Client: Which surface of the target does this minibinder cover? The target is the FKBP-type PPIase domain of trigger factor from Francisella tularensis subsp. novicida.

Target sequence: DDKVTIDFVGKKDGEAFEGGTANDTDVIIGSGQMIPGFEDGIIGMKKGEQKTITVTFPQDYQNKDLAGAETTFDITVKKIQQAELP

Starting binder, 91 residues: SLSRRERLKILAQQIGDIVKDFVEKVKRGEKPSDKEIEERVDRIISHVRNFTGNERVIEHVREPIRDLLRLGGKGYNVRLAYIIAVLEKAN

A model of the two together, with the target as the first chain:
Amino acid sequence: DDKVTIDFVGKKDGEAFEGGTANDTDVIIGSGQMIPGFEDGIIGMKKGEQKTITVTFPQDYQNKDLAGAETTFDITVKKIQQAELP
Amino acid sequence: SLSRRERLKILAQQIGDIVKDFVEKVKRGEKPSDKEIEERVDRIISHVRNFTGNERVIEHVREPIRDLLRLGGKGYNVRLAYIIAVLEKAN
Repeated sequence: DDKVTIDFVGKKDGEAFEGGTANDTDVIIGSGQMIPGFEDGIIGMKKGEQKTITVTFPQDYQNKDLAGAETTFDITVKKIQQAELP
Repeated sequence: SLSRRERLKILAQQIGDIVKDFVEKVKRGEKPSDKEIEERVDRIISHVRNFTGNERVIEHVREPIRDLLRLGGKGYNVRLAYIIAVLEKAN
């Protein structure tokens, strides 16, 4: 499983929302640790590439402004660390 | 009696409160120890276990919860949303 280091900015209605931004964050592809659709959106991205993805928050999420909301994430791939092969 | 959906909303609030409290402490400059992180993981998992007795689900969310806290809660809504989405679909 490859490790990808990313920056991301989450937005709702064009506005960055609290807790939706991170820098230099490691994601292990296939681990299932990010909002559904997020990891799928970064598959195939290359170092330095930027992409905007759309994901929807769960209907029963505790933050009422985000529950069921369609959001976008501007993602930048900083580094890709592949599993070492002999 | 409370429906499963209503119990999930309560659980989501319980988890959210623990995470937000942790995030606020980190924002004030506190540097939680591994012990403090595991204590919060245990508290969150205790609430999850009260919601579902499904050990497979419980174990599946444990590591995402730990990772969220180990990262100091950076982008916490993104990782927490995964946890809640898993719980929404669990039996």

Consultant: It covers a hydrophobic patch formed by target F8, M34, I35, F57, Y61 and F73, bordered by loops carrying the acidic E18 and D60. The binder's fourth helix makes most of the contacts. Every structure and binding effect we discuss is computed rather than measured.

Client: Each variant builds on the best so far, the working design. Does E88W hold the target more firmly than the start does?

Consultant: No, about as firmly, by prediction. In helix 4, E88 hydrogen-bonds to the backbone of target D60 but sits near its like charge. Tryptophan packs against D60 instead, while binder K9 loses that contact. These changes may cancel, and E88 stays.

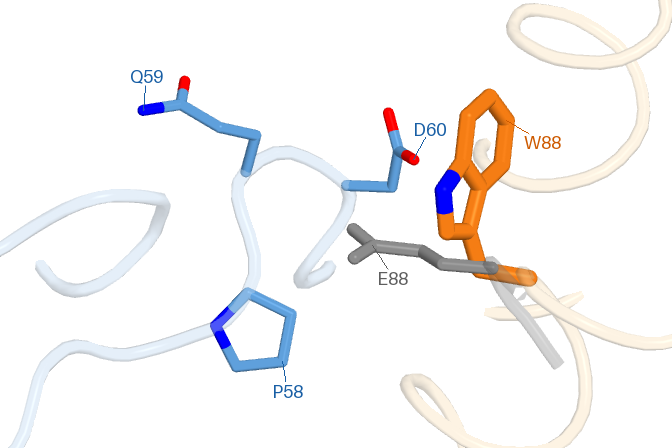
E88W beside target P58, Q59 and D60, with the old side chain gray, the new one orange and target residues blue. Dashes in these pictures mark polar contacts in a single prediction; a bond that most other predictions lack is treated as absent in the text.

Client: Any binding penalty from A12G+A81I?

Consultant: Yes, a predicted penalty. Position 12, in helix 1, only grazes the target, but A81 in helix 4 nestles among target I35, F57, P58 and Y61. Isoleucine loses P58, and binder V78 loses its backbone hydrogen bond to target I35. Crowding is plausible, though glycine could also destabilize helix 1.

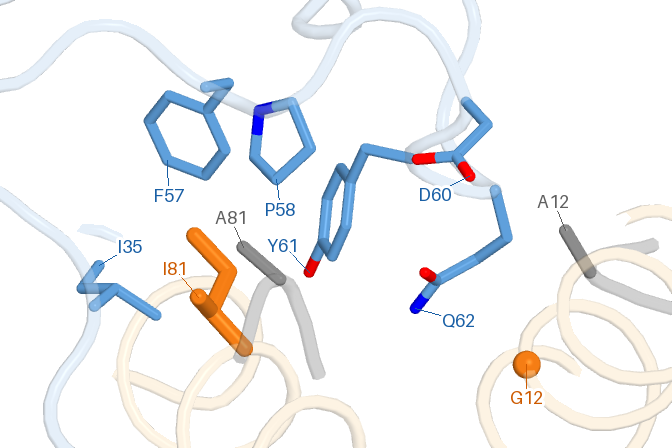
A12G+A81I with target I35, F57, P58, D60, Y61 and Q62.

Client: Is the L80F variant a stronger binder than the working design, or a weaker one?

Consultant: A weaker one, as modelled. L80 in helix 4 rests against target Y61. Phenylalanine keeps that contact and adds target Q62, so the contacts alone don't explain the loss.

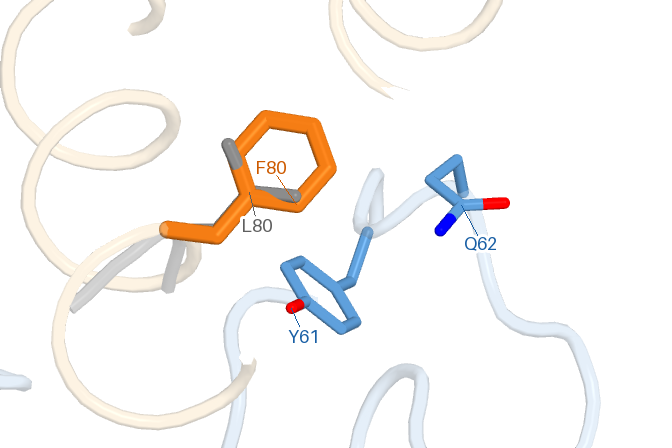
L80F with target Y61 and Q62.

Client: I'm curious whether N77I leaves the target bound more firmly.

Consultant: No, less firmly, by prediction. Near the start of helix 4, N77 hydrogen-bonds to target Y61 and the target E18 backbone. Isoleucine gains packing, including against target F17, but loses those bonds, suggesting that hydrophobic contact cannot replace them.

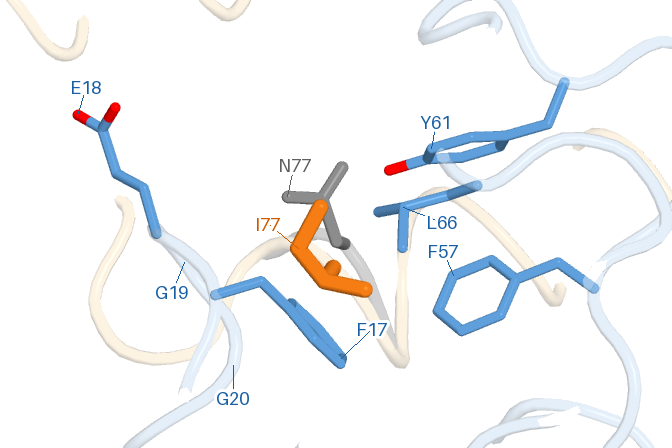
N77I with target F17, E18, G19, F57 and Y61.

Client: Does L80I cost any binding?

Consultant: Yes, it is predicted to. Both side chains lie against target Y61, and binder K74 even gains contact with target A22. Isoleucine branches close to the backbone, which may suit this helix less well.

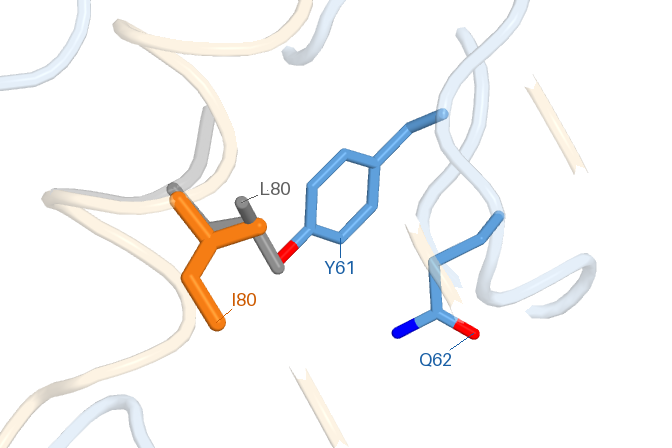
L80I with target Y61 and Q62.

Client: Which better describes K20L, stronger or weaker?

Consultant: Stronger in the predictions, so it enters the working design. K20 in helix 1 has no consistent target contact, and leucine only brushes target Q62. That hardly accounts for the gain.

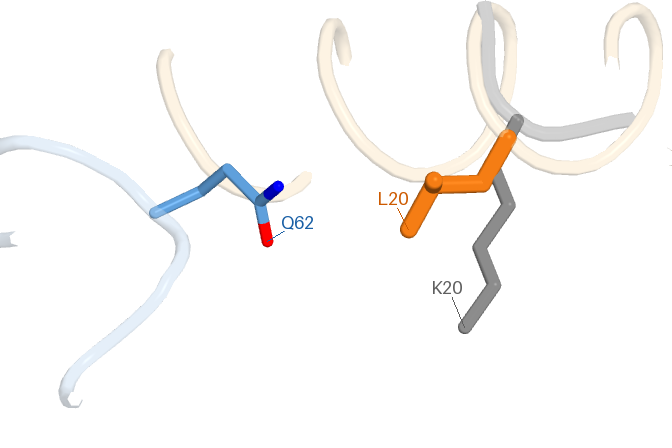
K20L with target Q62.

Client: Does adding K27P tighten the hold?

Consultant: No, the predicted hold loosens. K27 in helix 1 forms a salt bridge with target E18, which proline removes, and binder R5 stops packing against target D60. Proline lacks a backbone NH and may also disturb the helix.

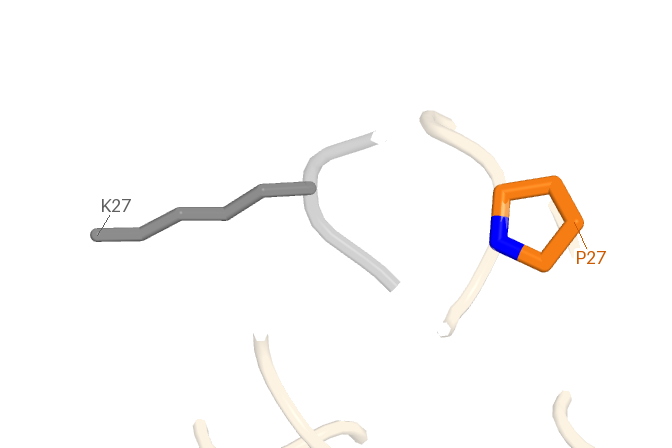
K27P, with the old binder laid onto the new pose and no target residue near enough to draw.

Client: Any binding penalty from G75A?

Consultant: None; it's a large predicted bonus, and it is kept. In the loop before helix 4, G75 makes a backbone hydrogen bond with target T21. Alanine trades that for packing against target F8, which binder V78 gives up while gaining target G20. Binder K74 reaches target A22, and binder D67 and R79 lose hydrogen bonds to target Q33. A methyl group against the aromatic ring may seat the loop better.

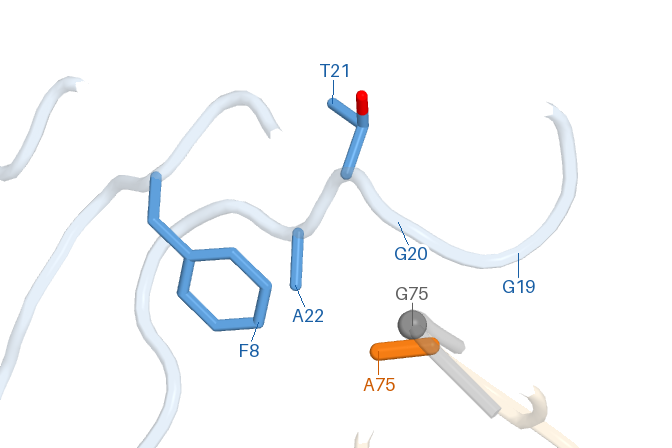
G75A with target F8, G19, G20, T21 and A22.

Client: Is V78L stronger or weaker than this new working design?

Consultant: Weaker, as computed. V78 in helix 4 sits among target M34, I35, F38 and F73, its backbone bonded to target G19 and I35. Leucine also reaches target F8 but loses the G19 bond, and binder Y76 loses its hydrogen bond to target E18. The extra bulk may displace that target loop.

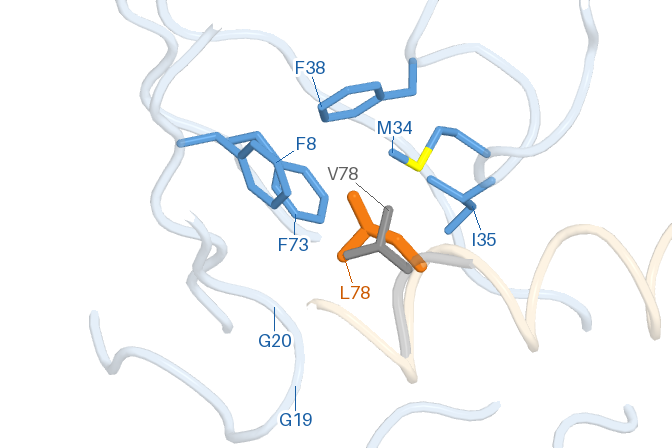
V78L with target F8, G19, M34, I35, F38 and F73.

Client: I'd appreciate your view on whether V78T+E88R binds more firmly.

Consultant: No, less firmly, by prediction. Threonine keeps both backbone bonds and adds a hydrogen bond to target G19. R88 gains a salt bridge with target D60, though binder R5 loses its packing there. A hydroxyl in a hydrophobic pocket may be costly, but neither mutation is isolated.

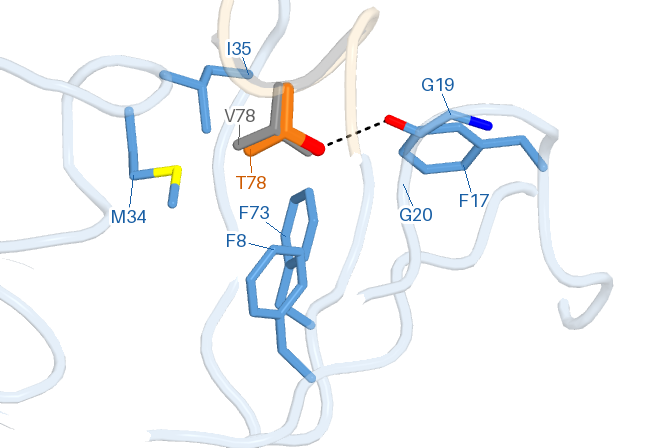
V78T with target F8, G19, M34, I35 and F73.

Client: Is there a penalty for P64I+K74D?

Consultant: Yes, a large predicted one. P64 in helix 3 loses only a glancing contact with target G32. Loop residue K74 packs against target A22 and hydrogen-bonds to target N23 and T25, whereas aspartate merely skims target T21. Binder V78 also loses its bond to target I35. I suspect the shorter, acidic side chain, but replacing proline could contribute.

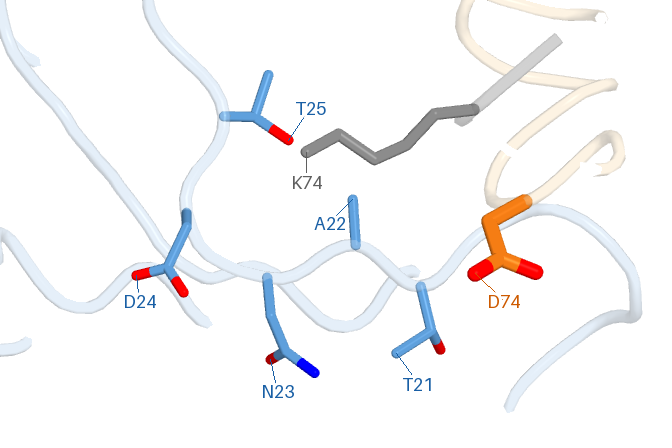
K74D with target T21, A22, N23, D24 and T25.

Client: And P64R+N77Q: a stronger binder or a weaker one?

Consultant: A stronger one, as modelled, and both mutations carry forward. R64 lightly touches target S31, G32 and Q33. Glutamine retains asparagine's hydrogen bonds to target E18, G19 and Y61 while reaching target F17. A longer amide may offer packing without sacrificing polar contacts, but the credit belongs to the pair.

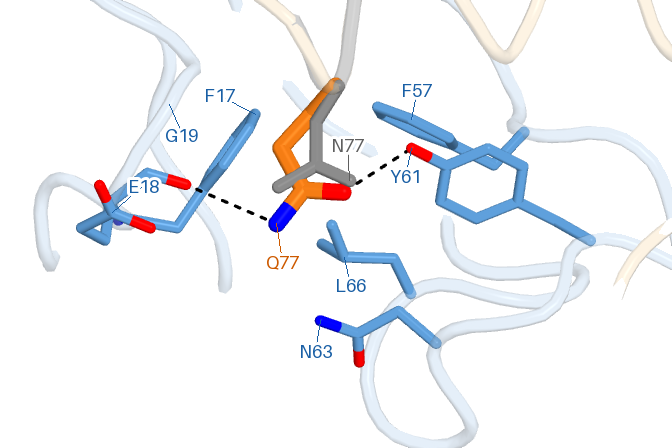
N77Q with target F17, E18, G19, F57 and Y61.

Client: Does L20Y+R79A leave the target more firmly bound?

Consultant: No, far less firmly, by prediction. Tyrosine loses leucine's faint contact with target Q62. R79 in helix 4 lies against target M34, while alanine only grazes target Q33. Losing that packing may matter, although either mutation could be responsible.

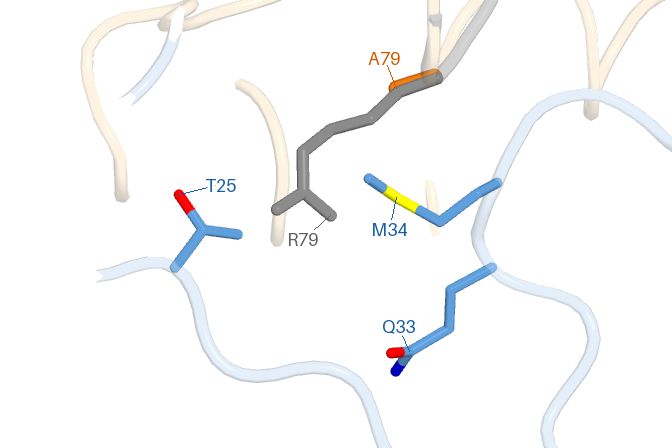
R79A with target T25, Q33 and M34.

Client: Any binding penalty from R79W alone?

Consultant: Yes, a large computed penalty. Tryptophan loses target M34 and scarcely reaches target T25. Binder V78 loses both packing and its backbone bond with target I35, and binder Q77 stops packing against target Y61. The rigid ring seems to unseat the helix where flexible arginine fits.

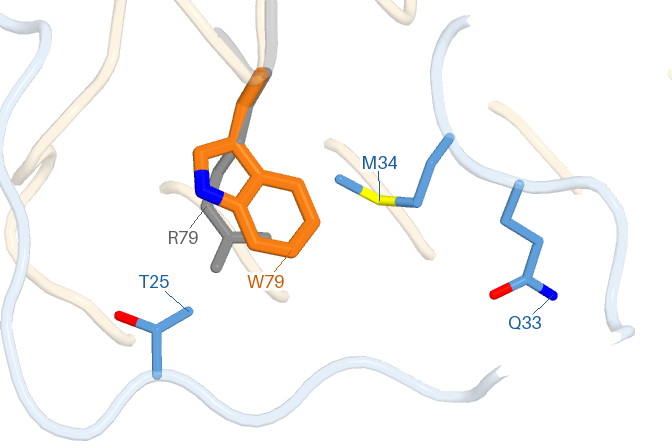
R79W with target T25, Q33 and M34.

Client: Would you call R5I+A81V stronger or weaker?

Consultant: Much weaker, in the predictions. In helix 1, R5 loses its salt bridge to target D60, and binder L8 and K9 also leave that residue. Valine keeps the partners of A81, but binder A85 loses target P36. Lost charge pairing and added bulk could both contribute.

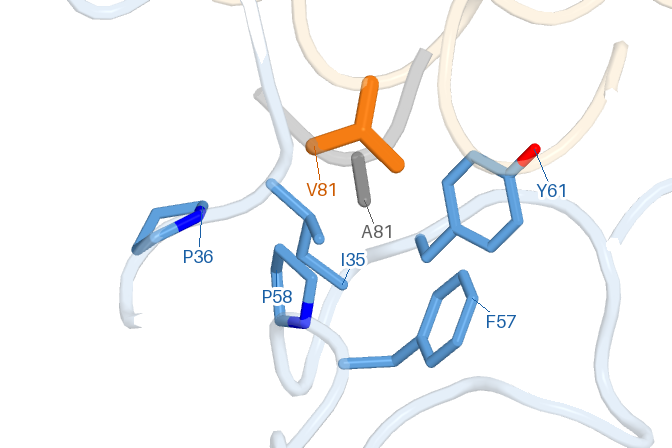
A81V with target I35, P36, F57, P58 and Y61.

Client: I wonder whether H47F gives a firmer hold.

Consultant: No, the predicted hold is about the same. Neither side chain at this helix 2 position makes lasting contact with the target, so H47 stays.

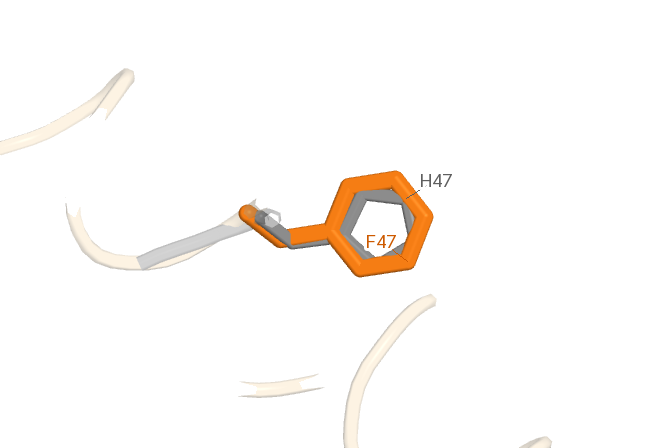
H47F, with no target residue near enough to draw.

Client: Does A81I by itself carry a penalty?

Consultant: Yes, a large predicted one. Isoleucine touches the same target residues as alanine, yet binder V78 loses its packing against target M34 and its backbone bond to target I35. Binder L8 also leaves target D60. Together with the earlier variants at 81, this suggests room for only a small side chain.

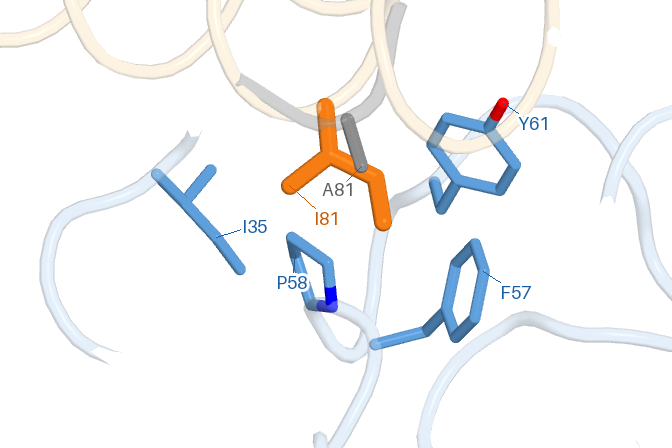
A81I with target I35, F57, P58 and Y61.

Client: Which describes K9Y+Q77E, stronger or weaker?

Consultant: Weaker, as modelled. K9 in helix 1 packs against target D60, which tyrosine only brushes. Glutamate keeps the bonds to target Y61 and adds one to target N63, but both it and binder Y76 lose their bonds to target E18. Unlike an amide, a carboxylate cannot donate a hydrogen bond, and it may repel E18. The two mutations' effects can't be separated.

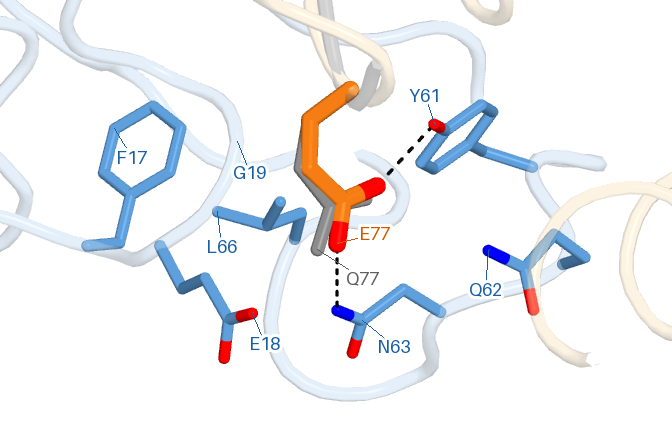
Q77E with target F17, E18, G19, Y61 and N63.

Client: Which design is best overall?

Consultant: The one carrying K20L+P64R+G75A+N77Q. It is predicted to bind far better than the start, with a confidently modelled interface.

Final sequence: SLSRRERLKILAQQIGDIVLDFVEKVKRGEKPSDKEIEERVDRIISHVRNFTGNERVIEHVRERIRDLLRLGGKAYQVRLAYIIAVLEKAN

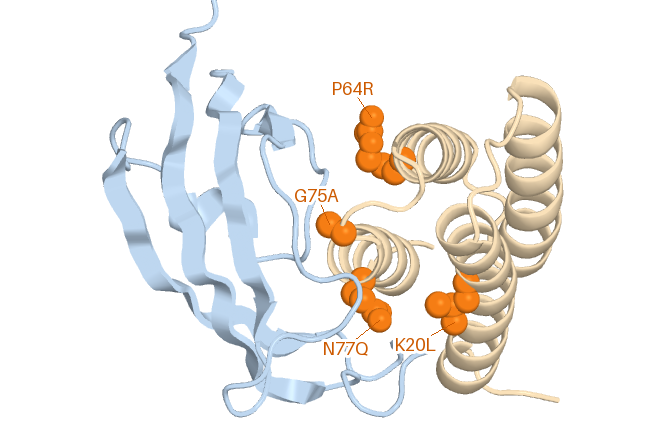
The whole final complex, with the target pale blue, the binder pale orange and side chains that differ from the start as orange spheres.

Client: So what does this target want from a binder?

Consultant: The predictions favor a close fit along binder helix 4 and the loop before it. That means alanine at 75 against target F8, an amide at 77 bonding to target E18 and Y61, and valine at 78 in the hydrophobic pocket, with its backbone bonded to target I35. They also favor arginine at 79 along target M34, leucine at 80 on target Y61, and a small alanine at 81.

Around the rim, they favor keeping binder R5 and K27 paired with target D60 and E18, and binder K74 beside target A22, though the evidence for R5 and K74 comes from double mutations. Binder L20 helps for unclear reasons. They disfavor extra bulk at 78 or 81, aromatic rings at 79 or 80, isoleucine at 77 or 80, proline at 27 and, more tentatively, acidic side chains at 74 or 77.